# Designing a minibinder for a carrier domain

How do you cover a protein surface where oily side chains sit among acids and small polar groups? Burying the oily parts is generally favorable, but polar groups shut away from water need new partners. That is the problem posed by this site on a carrier domain-containing protein from Syntrophobacteraceae.

Target sequence: MSEAVLKTLQKTISELINCDENEVTPTTRLVEDLGFESIDFLELSMTLSQEYKLDIDEKTLFLSEFRPMMSSAKGGRLLDILTAAYPHLPREELRRLMEEAPRGNVLKVGHLVRYLDFKTGNTSQGSTTAHTFETNRP

Starting minibinder, 67 residues: SSLREELSDDVRRAFHIAIGLLGYPPLDEEEIDRYVDAIVDARMKGDDPDAREEAYEMMEEIIDELR

Modelled complex:
């Protein structure tokens, strides 16, 4: 997990919702712990898009279809669907999120770090036509 | 793009975030379109630089009423 990305998120999120940076950890939940509302998510997305020069897929970044997908399938089939939808997250993490989802929104700061690492991580910046095997396929 | 187009896109995205992430009742696309148009029309009359903030406040009020 990138320390630089986490630091950027800590600063951005703490300024956005007026909290201490130390309240923003990889396991901190944006909705359940920090109380993010729709305007907060939108402003975060725009800030990250500008900071990283990315076309951000908000549905993937914020796991917005995670809970609806929980209703559409079960067990291993569900895990396969989630793995395809969220390639930036380890399969084992997605399994844990399936256990957490009945209790509330599962989105955590660490998931944002992984998305940004995935989109920028080691492979390309600003290139959409390179055959960089892992950056252009979600 | 015009201020109107940018505001319309922003408000529409905020509705989808509220529904998908925040667990608000689903709206179909026609309902979302009508709310977006109404909010944007109300805010564009003034050509106000603060139109984005006020549009978000109106959107949040509508969403709260749907709870």
């Amino acid at each position: 997990m990138s320390e630089a990305v986490l630091k950027t998120l800590q600063k951005t999120i703490s300024e956005l919702i007026n909290c201490d940076e130390n309240e923003v950890t990889p396991t901190t939940r944006l909705v359940e712990d920090l109380g993010f509302e729709s305007i907060d998510f939108l402003e975060l997305s725009m800030t990250l898009s500008q900071e990283y020069k990315l076309d951000i897929d908000e549905k993937t970044l914020f796991l917005s279809e995670f809970r609806p997908m929980m209703s559409s399938a079960k067990g291993g089939r569900l895990l396969d669907i989630l793995t395809a939808a969220y390639p930036h997250l380890p399969r084992e993490e997605l399994r844990r999120l399936m256990e957490e989802a009945p209790r509330g929104n599962v989105l955590k700061v660490g998931h944002l770090v992984r998305y940004l690492d995935f989109k920028t991580g080691n492979t390309s910046q600003g290139s959409t036509t390179a055959h960089t095997f892992e950056t252009n396929r979600p | 793009s015009s201020l109107r187009e940018e505001l319309s896109d922003d408000v529409r995205r905020a509705f989808h975030i509220a529904i998908g992430l925040l667990g608000y009742p689903p709206l179909d696309e026609e309902e979302i379109d009508r709310y977006v148009d109404a909010i944007v029309d109300a805010r564009m009359k003034g050509d106000d630089p603060d139109a984005r903030e006020e549009a978000y406040e109106m959107m949040e009020e509508i969403i709260d009423e749907l709870r």

All structures and binding changes here are computed from a model's assessment of each interface, not measured. Each candidate is compared with the working design, the best so far. Residues belong to the binder unless labelled as the target's.

Candidate 1. In helix 1, A18 grazes target S38. In helix 3, E53 has no steady contact and Y56 rests on target I39 and L42. What does A18→M + E53→R + Y56→F do to the interaction? Prediction: It tightens, and all three substitutions stay. The pose shifts, M18 lies against target S38 and F41, and F56 keeps the tyrosine's partners. Methionine's reach may help, though its effect is not isolated here.

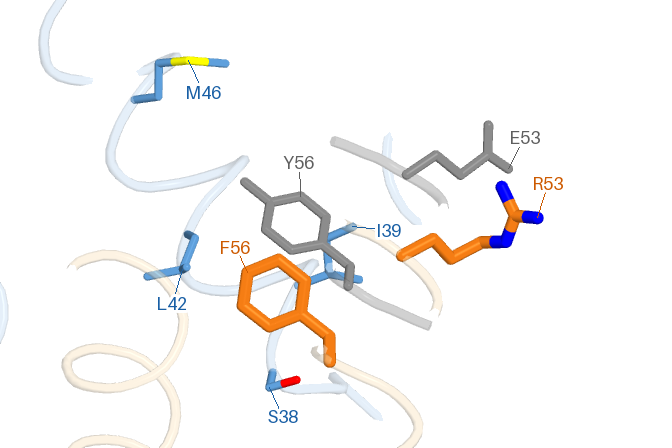
Y56→F + E53→R with target S38, I39, L42 and M46; old side chains are gray, new ones orange and target residues blue. Dashes in these pictures mark polar contacts in a single prediction; the text follows the consensus of the predictions, so the two can differ.

Candidate 2. H16 and G20 brush target S64, while E60 hydrogen-bonds to target S38. How does H16→L + G20→Y + E60→T affect affinity? Prediction: Affinity decreases. The model cannot place the binder reliably, so the cause stays open.

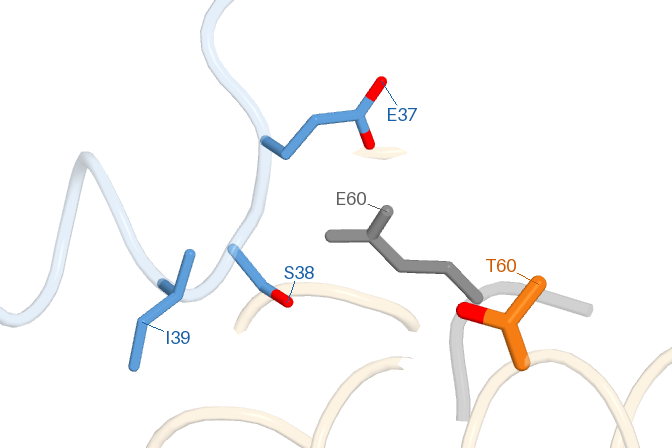
E60→T with target E37, S38 and I39.

Candidate 3. L21 nestles against target F41, N105 and L107. Is L21→K worth keeping? Prediction: No, binding declines sharply. No dependable pose emerges, plausibly because lysine brings a charge into largely oily surroundings.

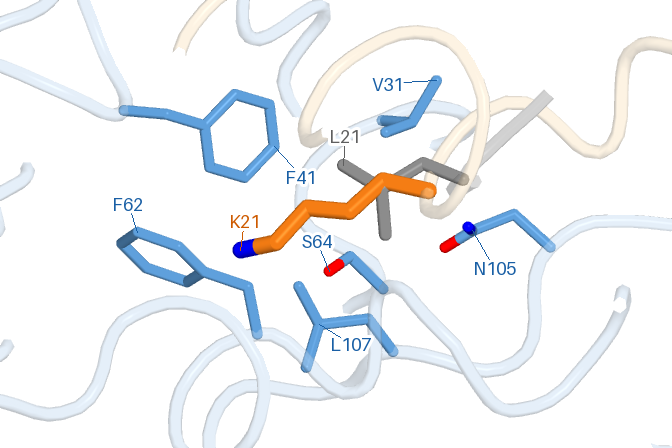
L21→K, overlaid on the working design's pose, with target F41, N105 and L107.

Candidate 4. I17 touches target F41, E58 and F62, F56 covers target I39 and L42, and E60 bonds to target S38. What does I17→W + F56→I + E60→L do to the interaction? Prediction: It loosens greatly. The new contacts are uncertain, but tryptophan may crowd its neighbors, and leucine's side chain cannot hydrogen-bond.

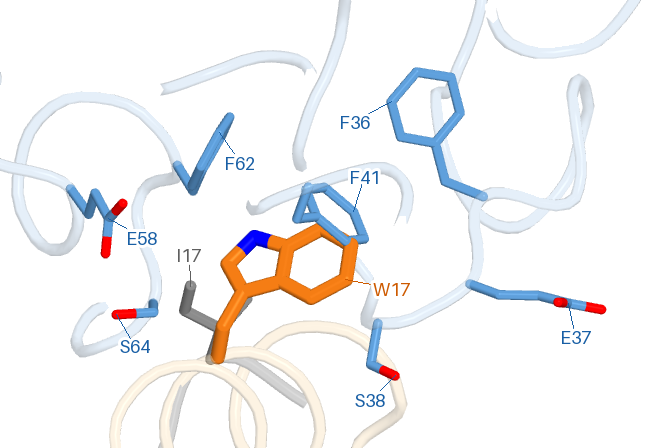
I17→W, overlaid on the working design's pose, with target F41, E58 and F62.

Candidate 5. G20 skims target S64, R67 and P68, and R52 just reaches target I39. How does G20→R + R52→I affect affinity? Prediction: Affinity falls steeply. There is no trustworthy pose, and those light contacts do not explain the loss.

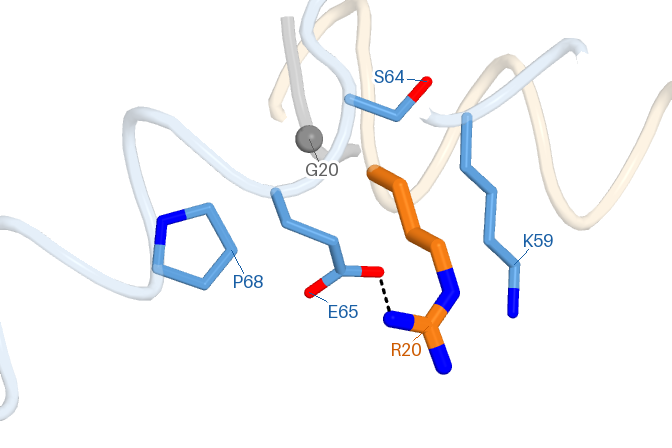
G20→R with target K59, S64, E65 and P68.

Candidate 6. S2 has no steady partner, M18 meets target S38 and F41, and L22 makes a backbone hydrogen bond with target R67. Is S2→R + M18→A + L22→F worth adopting? Prediction: No, binding declines. The binder's placement is unclear, though losing methionine's reach is one possible cause.

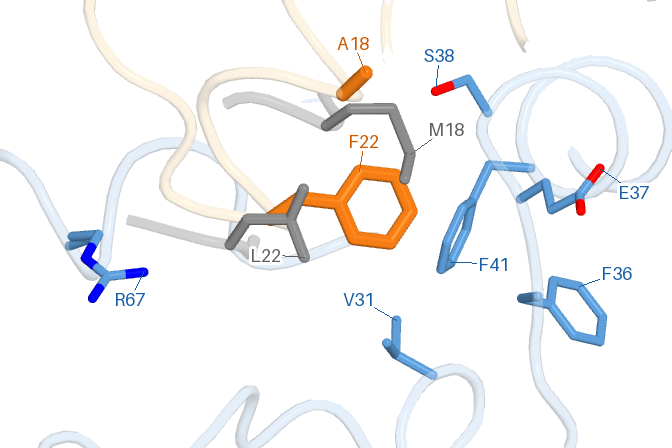
M18→A + L22→F with target S38, F41 and R67.

Candidate 7. M18 and L21 both lean on target F41. What does M18→Q + L21→F do to the interaction? Prediction: It weakens severely. With no reliable structure, we can only suspect that a polar amide, a rigid ring or both fit poorly here.

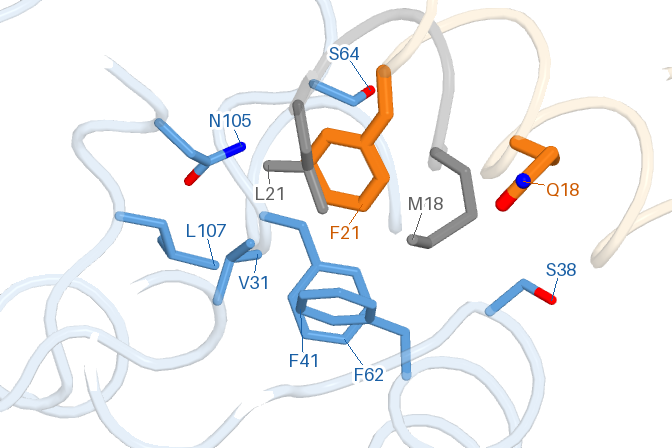
M18→Q + L21→F with target S38, F41 and N105.

Candidate 8. R13 touches target L42 and forms a salt bridge with target E58, while E60 bonds to target S38 near the acidic target E37. How does R13→D + E60→K affect affinity? Prediction: Affinity drops sharply. No clear pose results. Aspartate would turn the salt bridge into a repulsion, and lysine may disrupt the serine bonds.

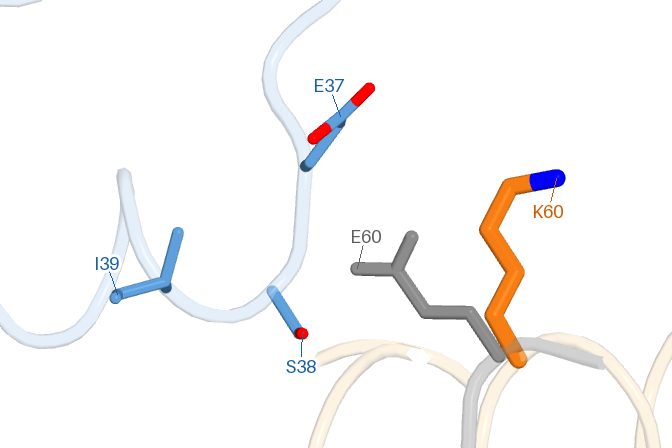
E60→K, overlaid on the working design's pose, with target E37 and S38.

Candidate 9. D10 grazes target L42, and I17 sits against target F41, E58 and F62. Does D10→W + I17→L earn a place? Prediction: No, binding weakens. The geometry is unresolved, so either tryptophan's bulk or leucine's different branching could be responsible.

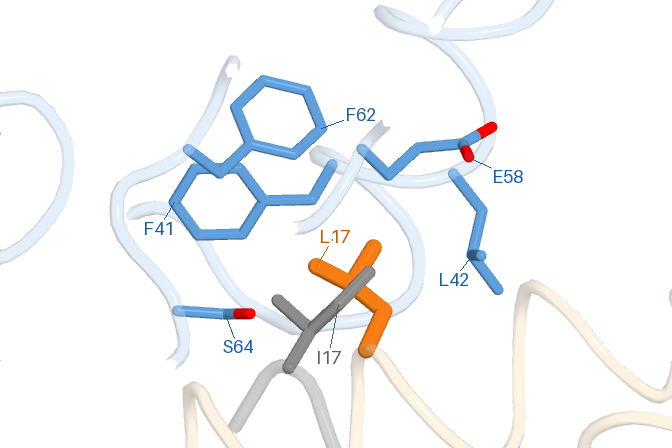
I17→L with target F41, E58 and F62.

Candidate 10. R13 pairs with target E58, loop residue G23 brushes target R67, and E60 bonds to target S38. What does R13→A + G23→A + E60→R do to the interaction? Prediction: It loosens drastically. No convincing pose appears. As in candidate 8, the salt bridge and the acid at 60 go together, so either loss may matter.

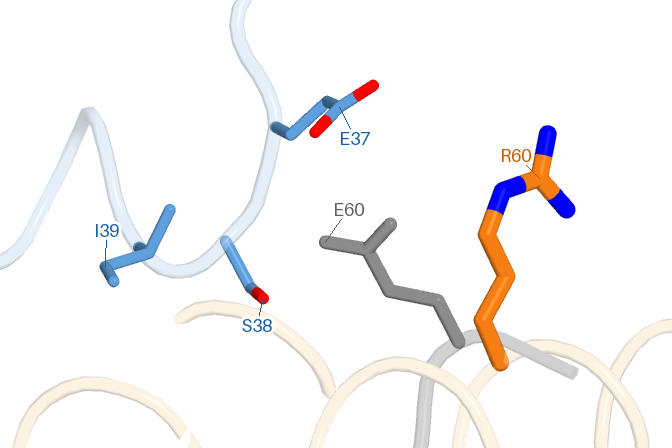
E60→R, overlaid on the working design's pose, with target E37 and S38.

Candidate 11. E60 hydrogen-bonds to the side chain and backbone of target S38, but lies near the like charge of target E37. How does E60→Y alone affect affinity? Prediction: Affinity decreases greatly. The pose becomes uncertain, suggesting that the acid's bonds outweigh the repulsion, or that the ring is too bulky.

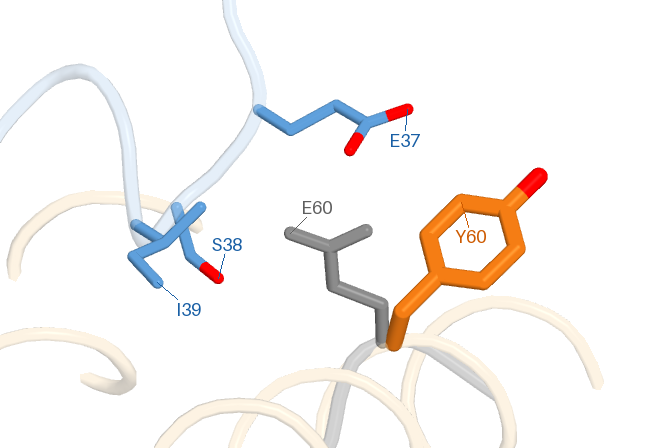
E60→Y, overlaid on the working design's pose, with target E37 and S38.

Candidate 12. L21 contacts target F41, N105 and L107, and E60 engages target S38. Is L21→V + E60→D worth keeping? Prediction: Yes, binding improves, and both join the working design. V21 still meets target F41 and N105, D60 retains a hydrogen bond to target S38, and M18 now reaches target E37. Shorter side chains of the same chemistry may seat the helices better, though neither can be credited alone.

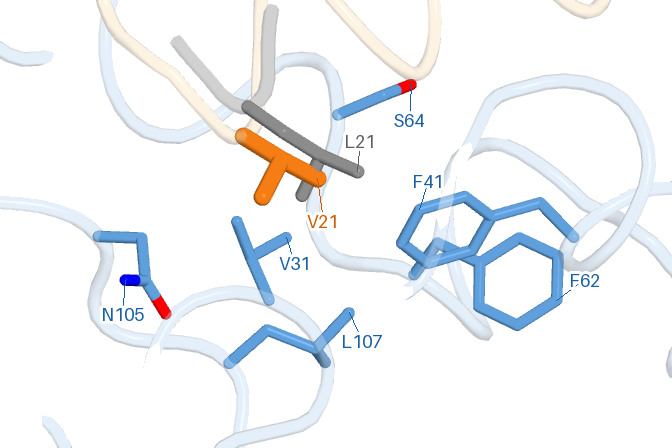
L21→V with target F41, N105 and L107.

Candidate 13. M59, in helix 3, presses against target S38. What does M59→L do to the interaction? Prediction: It tightens, and L59 is carried forward. Leucine only grazes that serine, while F56 gains a backbone hydrogen bond to it. The shorter side chain may make room for this bond.

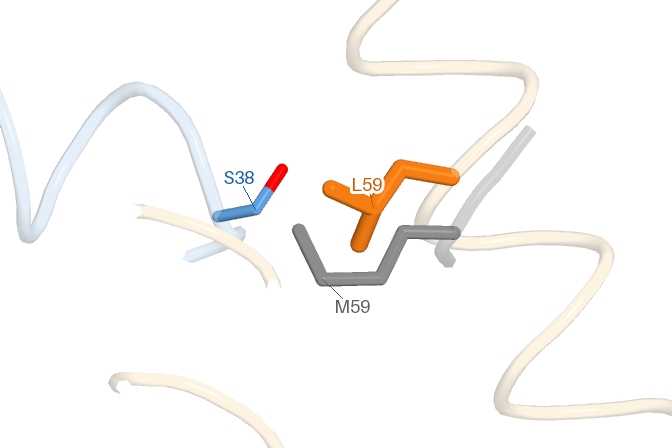
M59→L with target S38.

Candidate 14. In the current working design, V21's steady contact is a backbone hydrogen bond with target N105. How does V21→M affect affinity? Prediction: Affinity decreases, so valine stays. Methionine keeps the bond and also touches target F41, S64 and L107. These added contacts do not explain the decline, though a longer, flexible chain may cost more to hold in place.

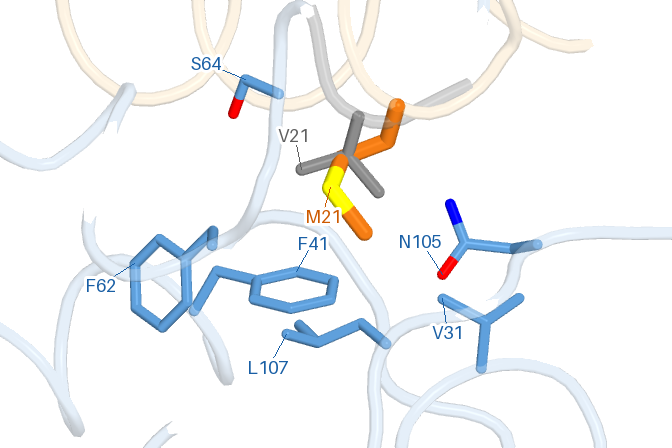
V21→M with target F41, S64, N105 and L107.

Candidate 15. A14 lightly touches target S38, and F56 covers target S38, I39 and L42. Should A14→E + F56→Y be adopted? Prediction: No, binding declines steeply. The binder finds no reliable position. Since the starting design accommodates tyrosine, the new acid is a reasonable suspect, but it is not tested alone.

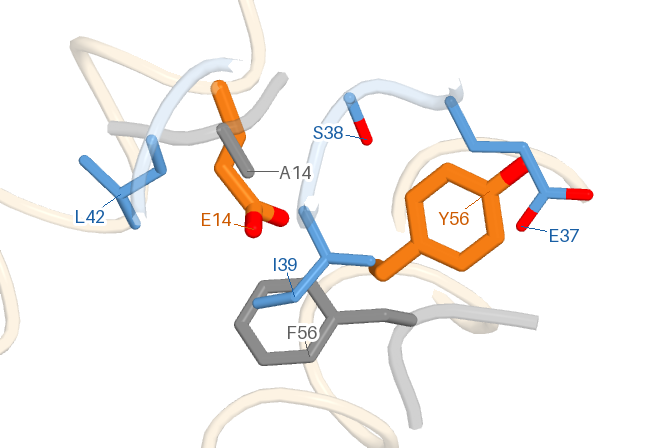
A14→E + F56→Y with target E37, S38, I39 and L42.

Candidate 16. M18 spans target E37, S38 and F41. What does M18→A do to the interaction? Prediction: It loosens greatly. Alanine reaches only target S38, and although A14 now rests on that serine too, F56 loses its backbone bond there. Methionine seems to fill space and help position the other helix.

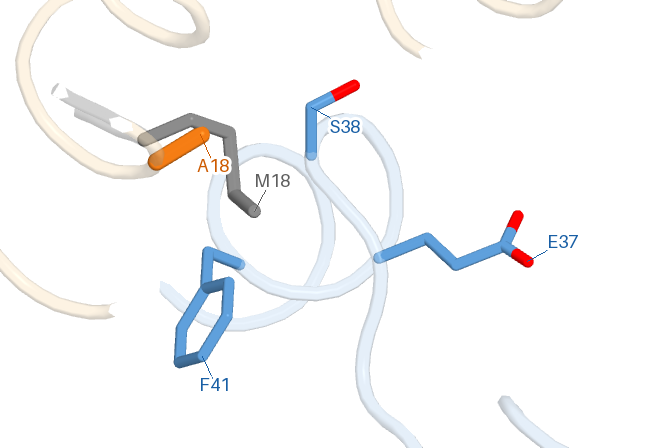
M18→A with target E37, S38 and F41.

Candidate 17. D10 and F56 share target L42, and F56 also contacts target S38 and I39. How does D10→N + F56→E affect affinity? Prediction: Affinity falls sharply. No pose is dependable, but replacing a ring with a charge on an oily patch is the likelier cause.

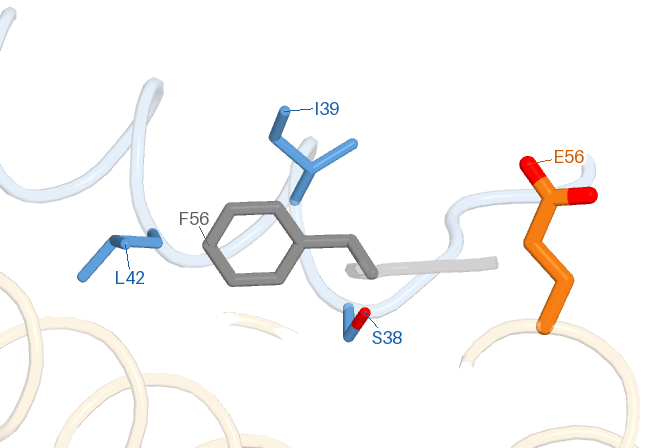
F56→E, overlaid on the working design's pose, with target S38, I39 and L42.

Candidate 18. In helix 1, S8 makes no lasting contact and D10 lies against target L42. Is S8→T + D10→Q worth keeping? Prediction: Yes, binding improves, and both are kept. T8 still has no steady partner, Q10 remains on target L42, and A14 settles against target S38. A neutral amide may suit the leucine better than an acid does, though threonine could also contribute.

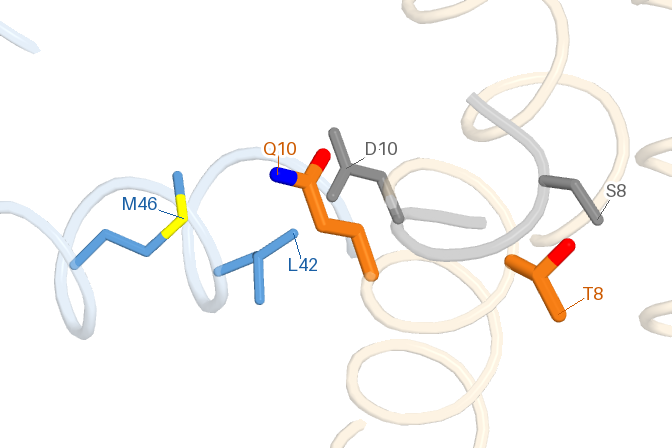
S8→T + D10→Q with target L42 and M46.

Candidate 18 is the best design overall and is predicted to bind far better than the start. It carries S8→T + D10→Q + A18→M + L21→V + E53→R + Y56→F + M59→L + E60→D.

Final sequence: SSLREELTDQVRRAFHIMIGVLGYPPLDEEEIDRYVDAIVDARMKGDDPDARREAFEMLDEIIDELR

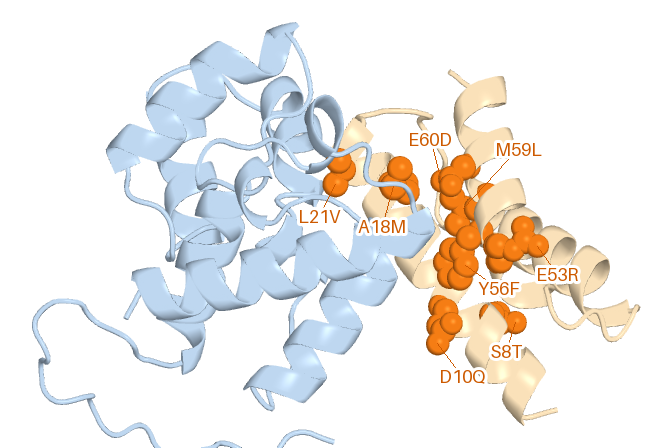
The final complex, with the target pale blue, the binder pale orange and side chains that differ from the start as orange spheres.

What does this target want? The predictions favor well-fitted nonpolar side chains from two helices: I17, M18 and V21 around target F41, F56 over target I39 and L42, and A14 and L59 beside target S38. Single substitutions support methionine over alanine at 18, valine over methionine at 21, and leucine over methionine at 59.

Around this core, the favored design has an acid at 60 hydrogen-bonding to target S38, and a neutral Q10 against target L42. R13 and R52 form salt bridges with target E58 and E43, respectively, and L22 makes a backbone hydrogen bond with target R67.

The predictions argue most directly against lysine at 21, tyrosine at 60 and trimming 18 to alanine. Less certainly, because these substitutions come in combinations, they disfavor acids at 14 or 56, positive charge at 60, and replacing R13, I17 or R52.